User: The target is a DUF3846 domain-containing protein from Bacillota.

Target sequence: MKILRVEPEKSPEIVDMDGTLEALQAAVGGYIEAVYPFDDPVAIVCNDDGKFNGMRPNRAIYDADGEIMDIIAGTFLIVGLDEDNFAELSDEMAAKYVALFGTPEAFLRSGDRILVFPMGPDPDVCPF

Starting minibinder: GKLEHERRLREYEAQADRMSEEFVALFEKAERSGSEADWAAVRKKFRELFEHLYFVRDVLASR

Co-folded model of the target and the binder:
């Protein structure tokens, strides 16, 4: 099953893996959670306890206003959907989400808030 | 060996932590003051931190 794997501080990787529960759990390092923040026929598969078990922040998910809606911790997967079942990620969806998650993000704590900045290849690009 | 590699990685990660703390202090100062001089210091420290994080990621932590 073709899926997109997104690891902290790394570019996304298209991988072919077994689509069983056991394989998905191994890839995210524990029990899985599926979230559906996008209108496309895809899901994010992530660790269901990742924010509370010390996993590193990986990527922020932004709403239409550009505000952070969620921060996914640890390795996560983008999988396709077929009638609410996990399925092969289409070539079109793979290309779209490789672009969306293409730039790793770094997360820094400032008191009780988190600062997020891109770790792109250009050191002259500063979000501040 | 493996222990030597892990020790070096921990040293560079510790430096990243110190640089991150310095960056956050400059950022909070700039927010309070609003001055361009303070924001210029933030941008300079960001570049230094970013270059160090990229080095740790691409050279030491990734294969």

Model: All structures and effects on binding here are computed by a structure prediction model, not measured.

User: The first change is V42A, in the binder's second helix. The starting design has no reliable pose, so Val42's contacts are unknown. Is this positive, negative or null for affinity?

Model: Strongly positive, by prediction. The binder now takes a defined position, with Ala42 against the target's Phe128. Valine's extra bulk probably leaves too little room for that ring. This design becomes the reference that later changes build on.

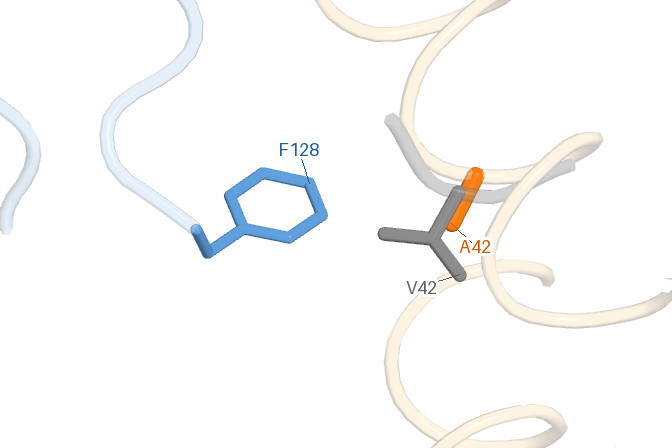
V42A beside target Phe128, with the old side chain gray, the new one orange and target residues blue. Throughout, dashed lines are the polar contacts of just the one model drawn; only those that persist from model to model count as bonds in the text.

User: In the same helix, Trp39 touches target Phe128, and Phe46 touches target Phe117, Cys126, Pro127 and Phe128. Tyr54 meets target Met119 and Pro123 and hydrogen-bonds to the Gly120 backbone. Is W39V+F46L+Y54L an improvement over the reference?

Model: No, it's predicted to be a large step backward, and no dependable pose remains. Swapping three aromatic rings for smaller aliphatic groups likely strips away too much packing surface, though their separate effects are unresolved.

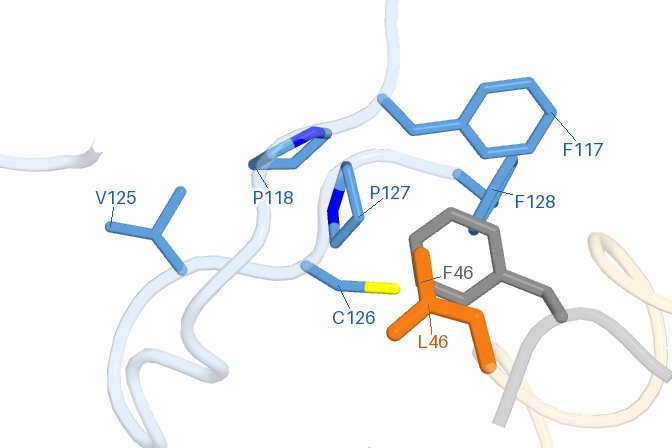
F46L near target Phe117, Cys126, Pro127 and Phe128.

User: Q15E+F46Y+Y54Q alters two of those rings, plus Gln15 in the first helix, which has no stable target contact. Is it an improvement or a regression?

Model: A predicted regression. Glu15 makes no lasting contact, while Tyr46 keeps phenylalanine's partners and adds a hydrogen bond to the target's Pro118 backbone. Gln54 only grazes the target's loop, so losing that ring is a plausible cause, but it isn't isolated here.

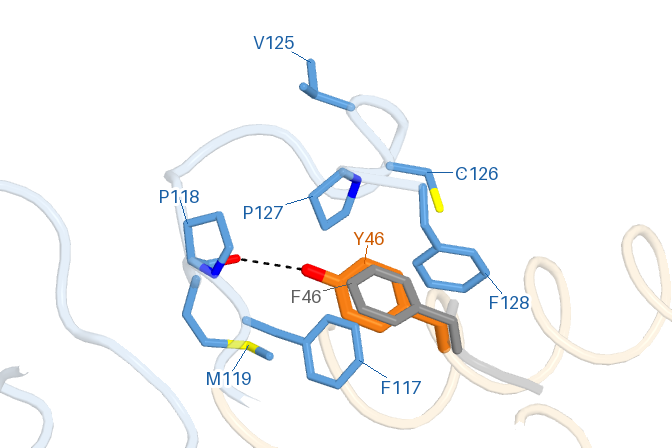
F46Y among target Phe117, Pro118, Cys126 and Phe128.

User: Phe27, in the first helix, lies against target Leu115, Phe117 and Phe128. In the second, Arg43 contacts target Cys126 and Phe128, hydrogen-bonding to the latter's backbone, and Arg47 brushes target Asp124 and Cys126. How does F27E+R43M+R47V rate for affinity?

Model: Strongly negative in the model, which can no longer place the binder with confidence. Glu27 is the main suspect, since burying a carboxylate among hydrophobic side chains is costly, but losing the arginines could contribute.

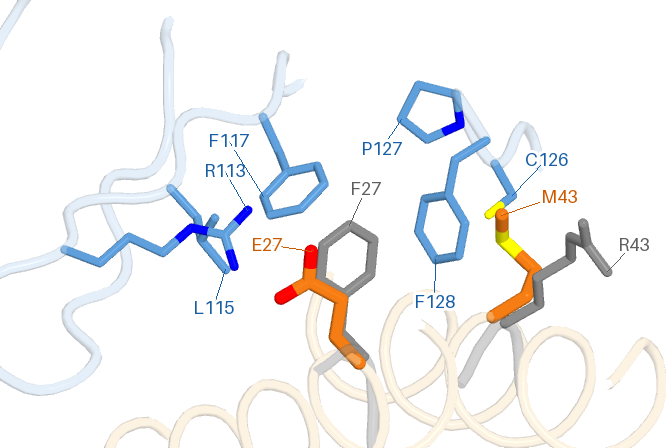
F27E+R43M laid onto the earlier design's pose, near target Leu115, Phe117, Cys126 and Phe128.

User: Does F46M alone improve on the reference? It replaces the binder ring that sits among target Phe117, Cys126, Pro127 and Phe128.

Model: No, it's a predicted step backward. Met46 keeps the other partners but loses Cys126. A flexible chain, although hydrophobic, probably fills this space less well than a flat ring.

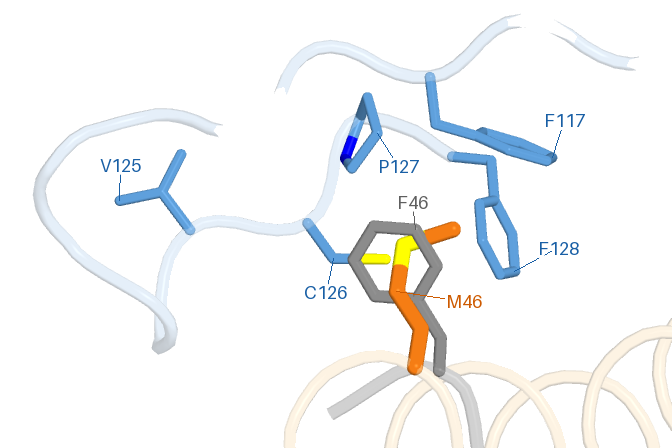
F46M with target Phe117, Cys126, Pro127 and Phe128.

User: Phe23, in the first helix, touches target Leu108, Phe117 and Phe128. The binder's Ala42 and Arg43 also meet Phe128. Is F23L+A42M+R43W an improvement or a regression?

Model: A large computed regression, with no trustworthy pose. Shrinking residue 23 while enlarging 42 and 43 may deform the pocket that receives Phe128, but no single change can be blamed.

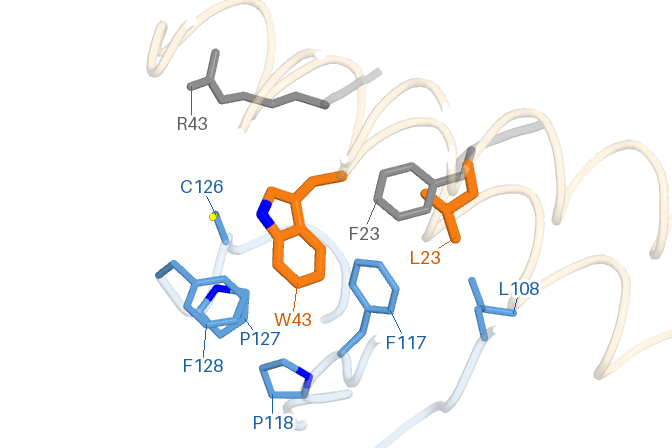
R43W+F23L near target Leu108, Phe117, Cys126 and Phe128.

User: R43E reverses the charge of the binder residue that touches target Cys126 and hydrogen-bonds to the Phe128 backbone. Positive, negative or null?

Model: Most likely null, going by the prediction. Glu43 still touches Cys126 but lets go of Phe128, while binder Arg47 gains a hydrogen bond to the target's Asp124 backbone. The original bond seems dispensable or compensated. The reference keeps Arg43.

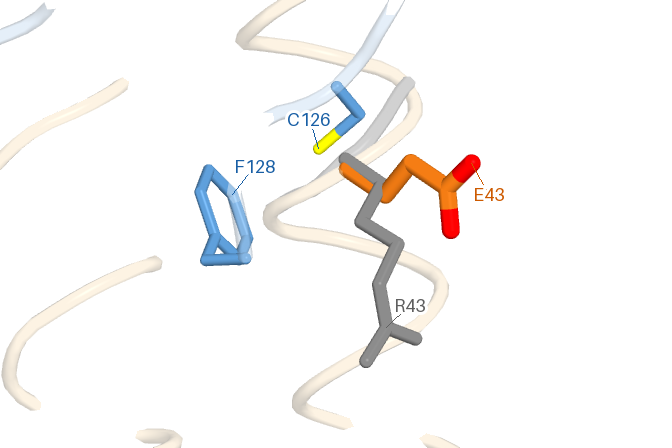
R43E beside target Cys126 and Phe128.

User: Leu60, near the end of the binder's second helix, has no consistent target contact. Is L60R an improvement?

Model: Yes, a large predicted improvement. Arg60 forms a salt bridge with target Glu9 and rests against target Arg56, while binder Leu49 picks up target Leu108. The new charge pair apparently outweighs repulsion between the two arginines and extends the interface. L60R joins V42A in the reference.

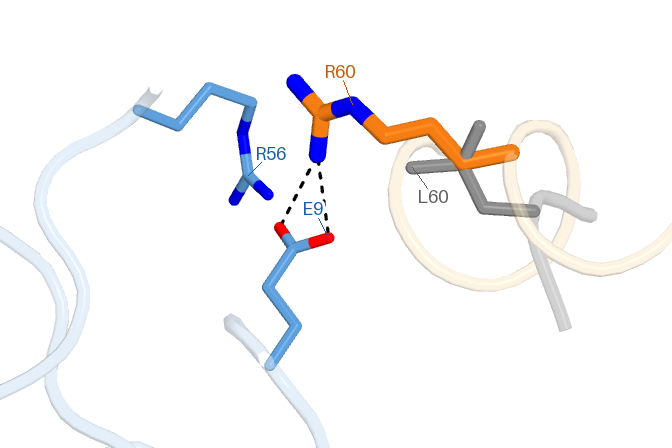
L60R with target Glu9 and Arg56.

User: Leu53, on that helix, only skims target Ala106 and Met119. Is L53A an improvement or a regression?

Model: A large regression in predicted binding. Ala53 retains just a faint contact with Met119. Binder Arg47 gains a salt bridge with target Asp124, but binder Glu51 also comes close to that like charge. These contacts don't readily explain so large a loss.

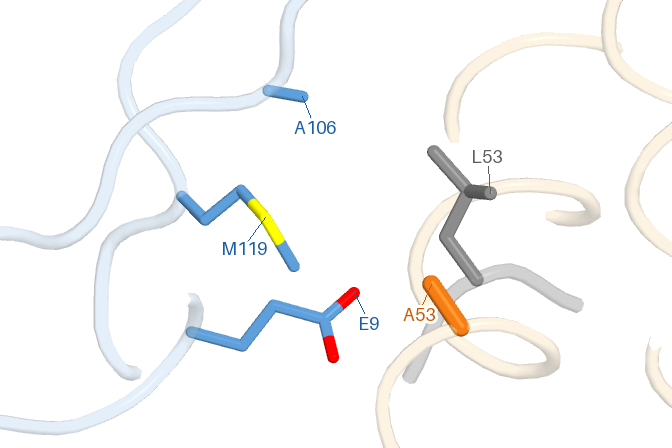
L53A near target Glu9, Ala106 and Met119.

User: In the reference, first-helix Glu28 hydrogen-bonds to target Ser110, Ala42 lightly touches target Phe128, and Leu49 meets target Leu108. Rate E28D+A42Q+L49I for affinity.

Model: The prediction is strongly negative, and the binder finds no reliable placement. Glutamine may crowd Phe128, as valine seems to at that position, although the shorter Asp28 or the beta-branched Ile49 could also matter.

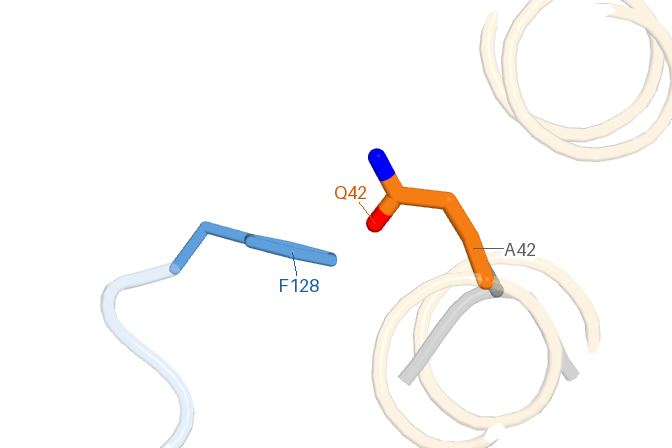
A42Q laid onto the earlier design's pose, beside target Phe128.

User: E28V+F46Y+E51R alters the binder's link to target Ser110, its ring between target Phe117 and Phe128, and second-helix Glu51, which has no steady partner. Is it an improvement?

Model: Yes, a predicted improvement. Arg51 forms a salt bridge with target Asp124, Tyr46 keeps phenylalanine's contacts, and Val28 just brushes target Ser110 and Arg113. Turning a negative charge positive near Asp124 is a plausible reason, though no design tests it alone. All three changes enter the reference.

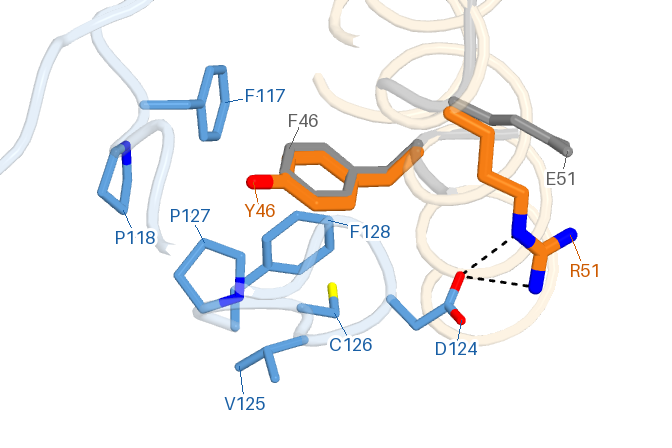
F46Y+E51R with target Phe117, Asp124, Cys126 and Phe128.

User: Binder Tyr46 now lies against target Phe117, Cys126, Pro127 and Phe128. Is Y46L an improvement or a regression?

Model: A large regression, as modelled. Leu46 reaches only Pro127 and Phe128, and binder Phe50 loses target Ala106 and Phe117. Together with F46M, this suggests that position 46 needs an aromatic ring to span the target's strand and loop.

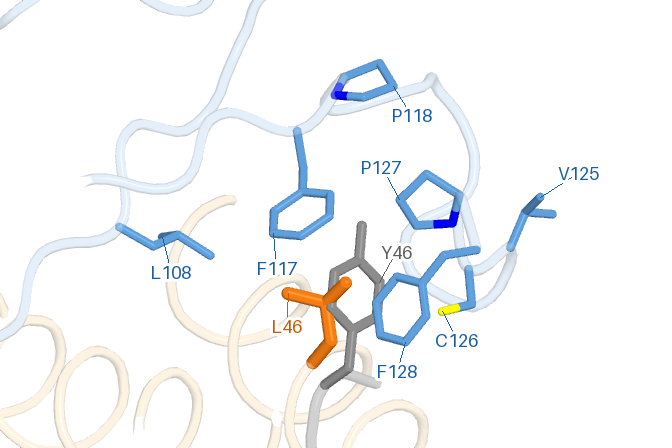
Y46L among target Phe117, Cys126, Pro127 and Phe128.

User: Binder Tyr54 covers target Met119, Gly120 and Pro123 and hydrogen-bonds to the Gly120 backbone. Is Y54Q by itself positive, negative or null?

Model: Negative for expected affinity. Gln54 touches Pro123 and hydrogen-bonds to the target's Pro121 backbone, but gives up Met119 and Gly120. A replacement hydrogen bond apparently cannot make up for the ring's broad surface.

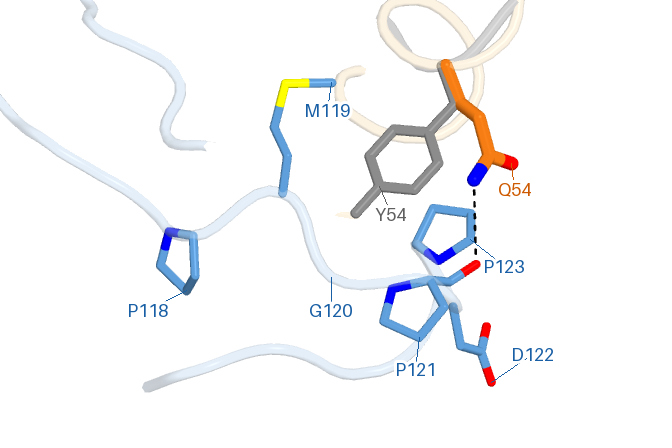
Y54Q along the target loop from Met119 to Pro123.

User: The binder's Phe27 and Tyr46 both contact target Phe117 and Phe128, and second-helix Phe50 touches target Ala106 and Phe117. Does F27W+Y46V+F50V improve on the reference?

Model: No, it's a large computed step backward. The binder shifts position: both valines touch Phe117 and Phe128, but Trp27 has no stable contact and binder Phe23 loses its partners. Enlarging one ring while removing two probably spoils the shape of the hydrophobic face.

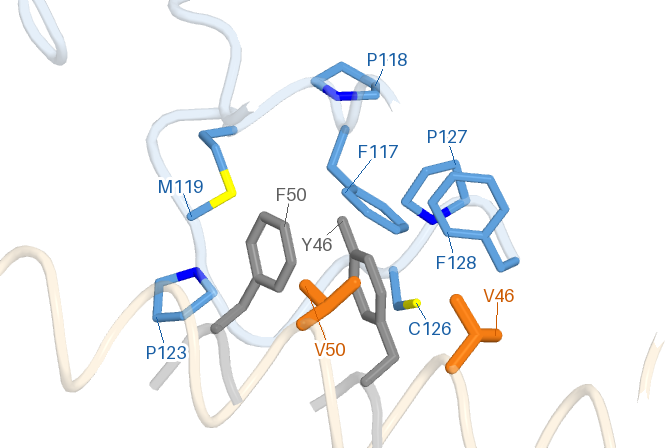
Y46V+F50V near target Phe117, Met119, Pro127 and Phe128.

User: Y54F removes the binder hydroxyl that bonds to the target's Gly120 backbone. Improvement or regression?

Model: Neither; it's predicted to perform on par. Phe54 still covers target Met119, Gly120 and Pro123 without that bond. Set beside Y54Q, this implies that the ring matters more than the hydroxyl. The reference keeps Tyr54.

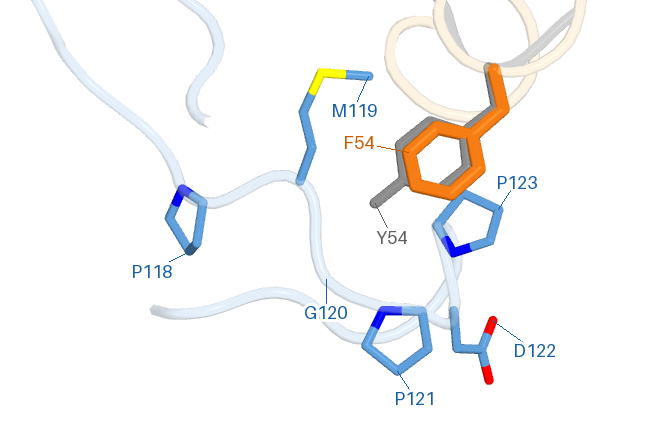
Y54F with target Met119, Gly120 and Pro123.

User: Binder Arg43 still touches target Cys126 and Phe128, with its hydrogen bond to the latter's backbone. How does R43V rate?

Model: Null, most likely, for predicted affinity. Val43 touches both residues without the bond, and binder Arg47 gains one to the target's Asp124 backbone. As with R43E, the position seems not to need a positive charge. The reference is unchanged.

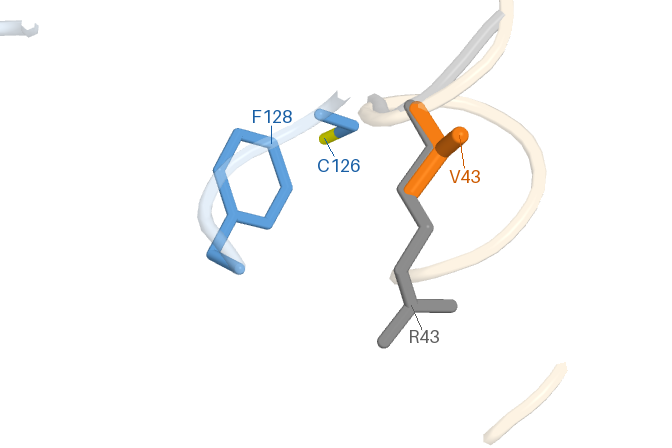
R43V beside target Cys126 and Phe128.

User: Which design is best overall?

Model: The one carrying E28V+V42A+F46Y+E51R+L60R. It has a confidently modelled interface and is predicted to bind far better than the start.

Its sequence: GKLEHERRLREYEAQADRMSEEFVALFVKAERSGSEADWAAARKKYRELFRHLYFVRDVRASR

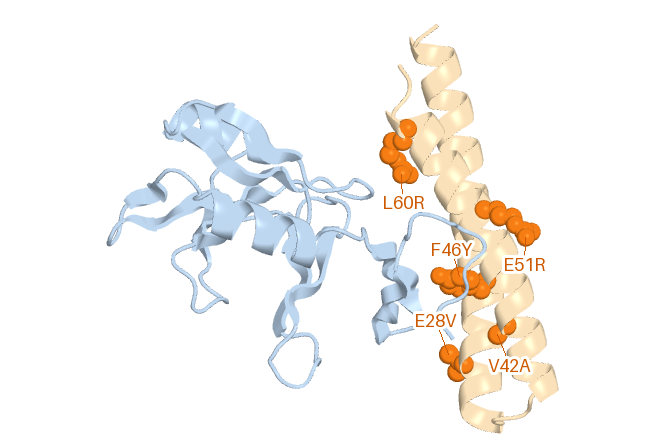
The final complex, with the target pale blue, the binder pale orange and side chains that differ from the start as orange spheres.

User: What does this target want from a binder?

Model: The predictions favor an aromatic face around the target's Phe117 and Phe128, with phenylalanine or tyrosine at binder position 46 and a small residue, alanine, at 42. The binder's Phe23, Phe27, Trp39 and Phe50 complete that face, though they are changed only in combinations. Position 54 favors a ring against the target's Met119 to Pro123 loop, with the hydroxyl optional.

Around this core, the predictions favor complementary charges: Arg60 for target Glu9 and, less certainly, Arg51 for target Asp124. Binder Glu31 also pairs with target Arg113, but is never varied. Position 43 tolerates arginine, glutamate or valine.

They argue against bulk at 42, non-aromatic residues at 46 or 54, replacing several core rings at once, and trimming Leu53 to alanine, however light its contacts look.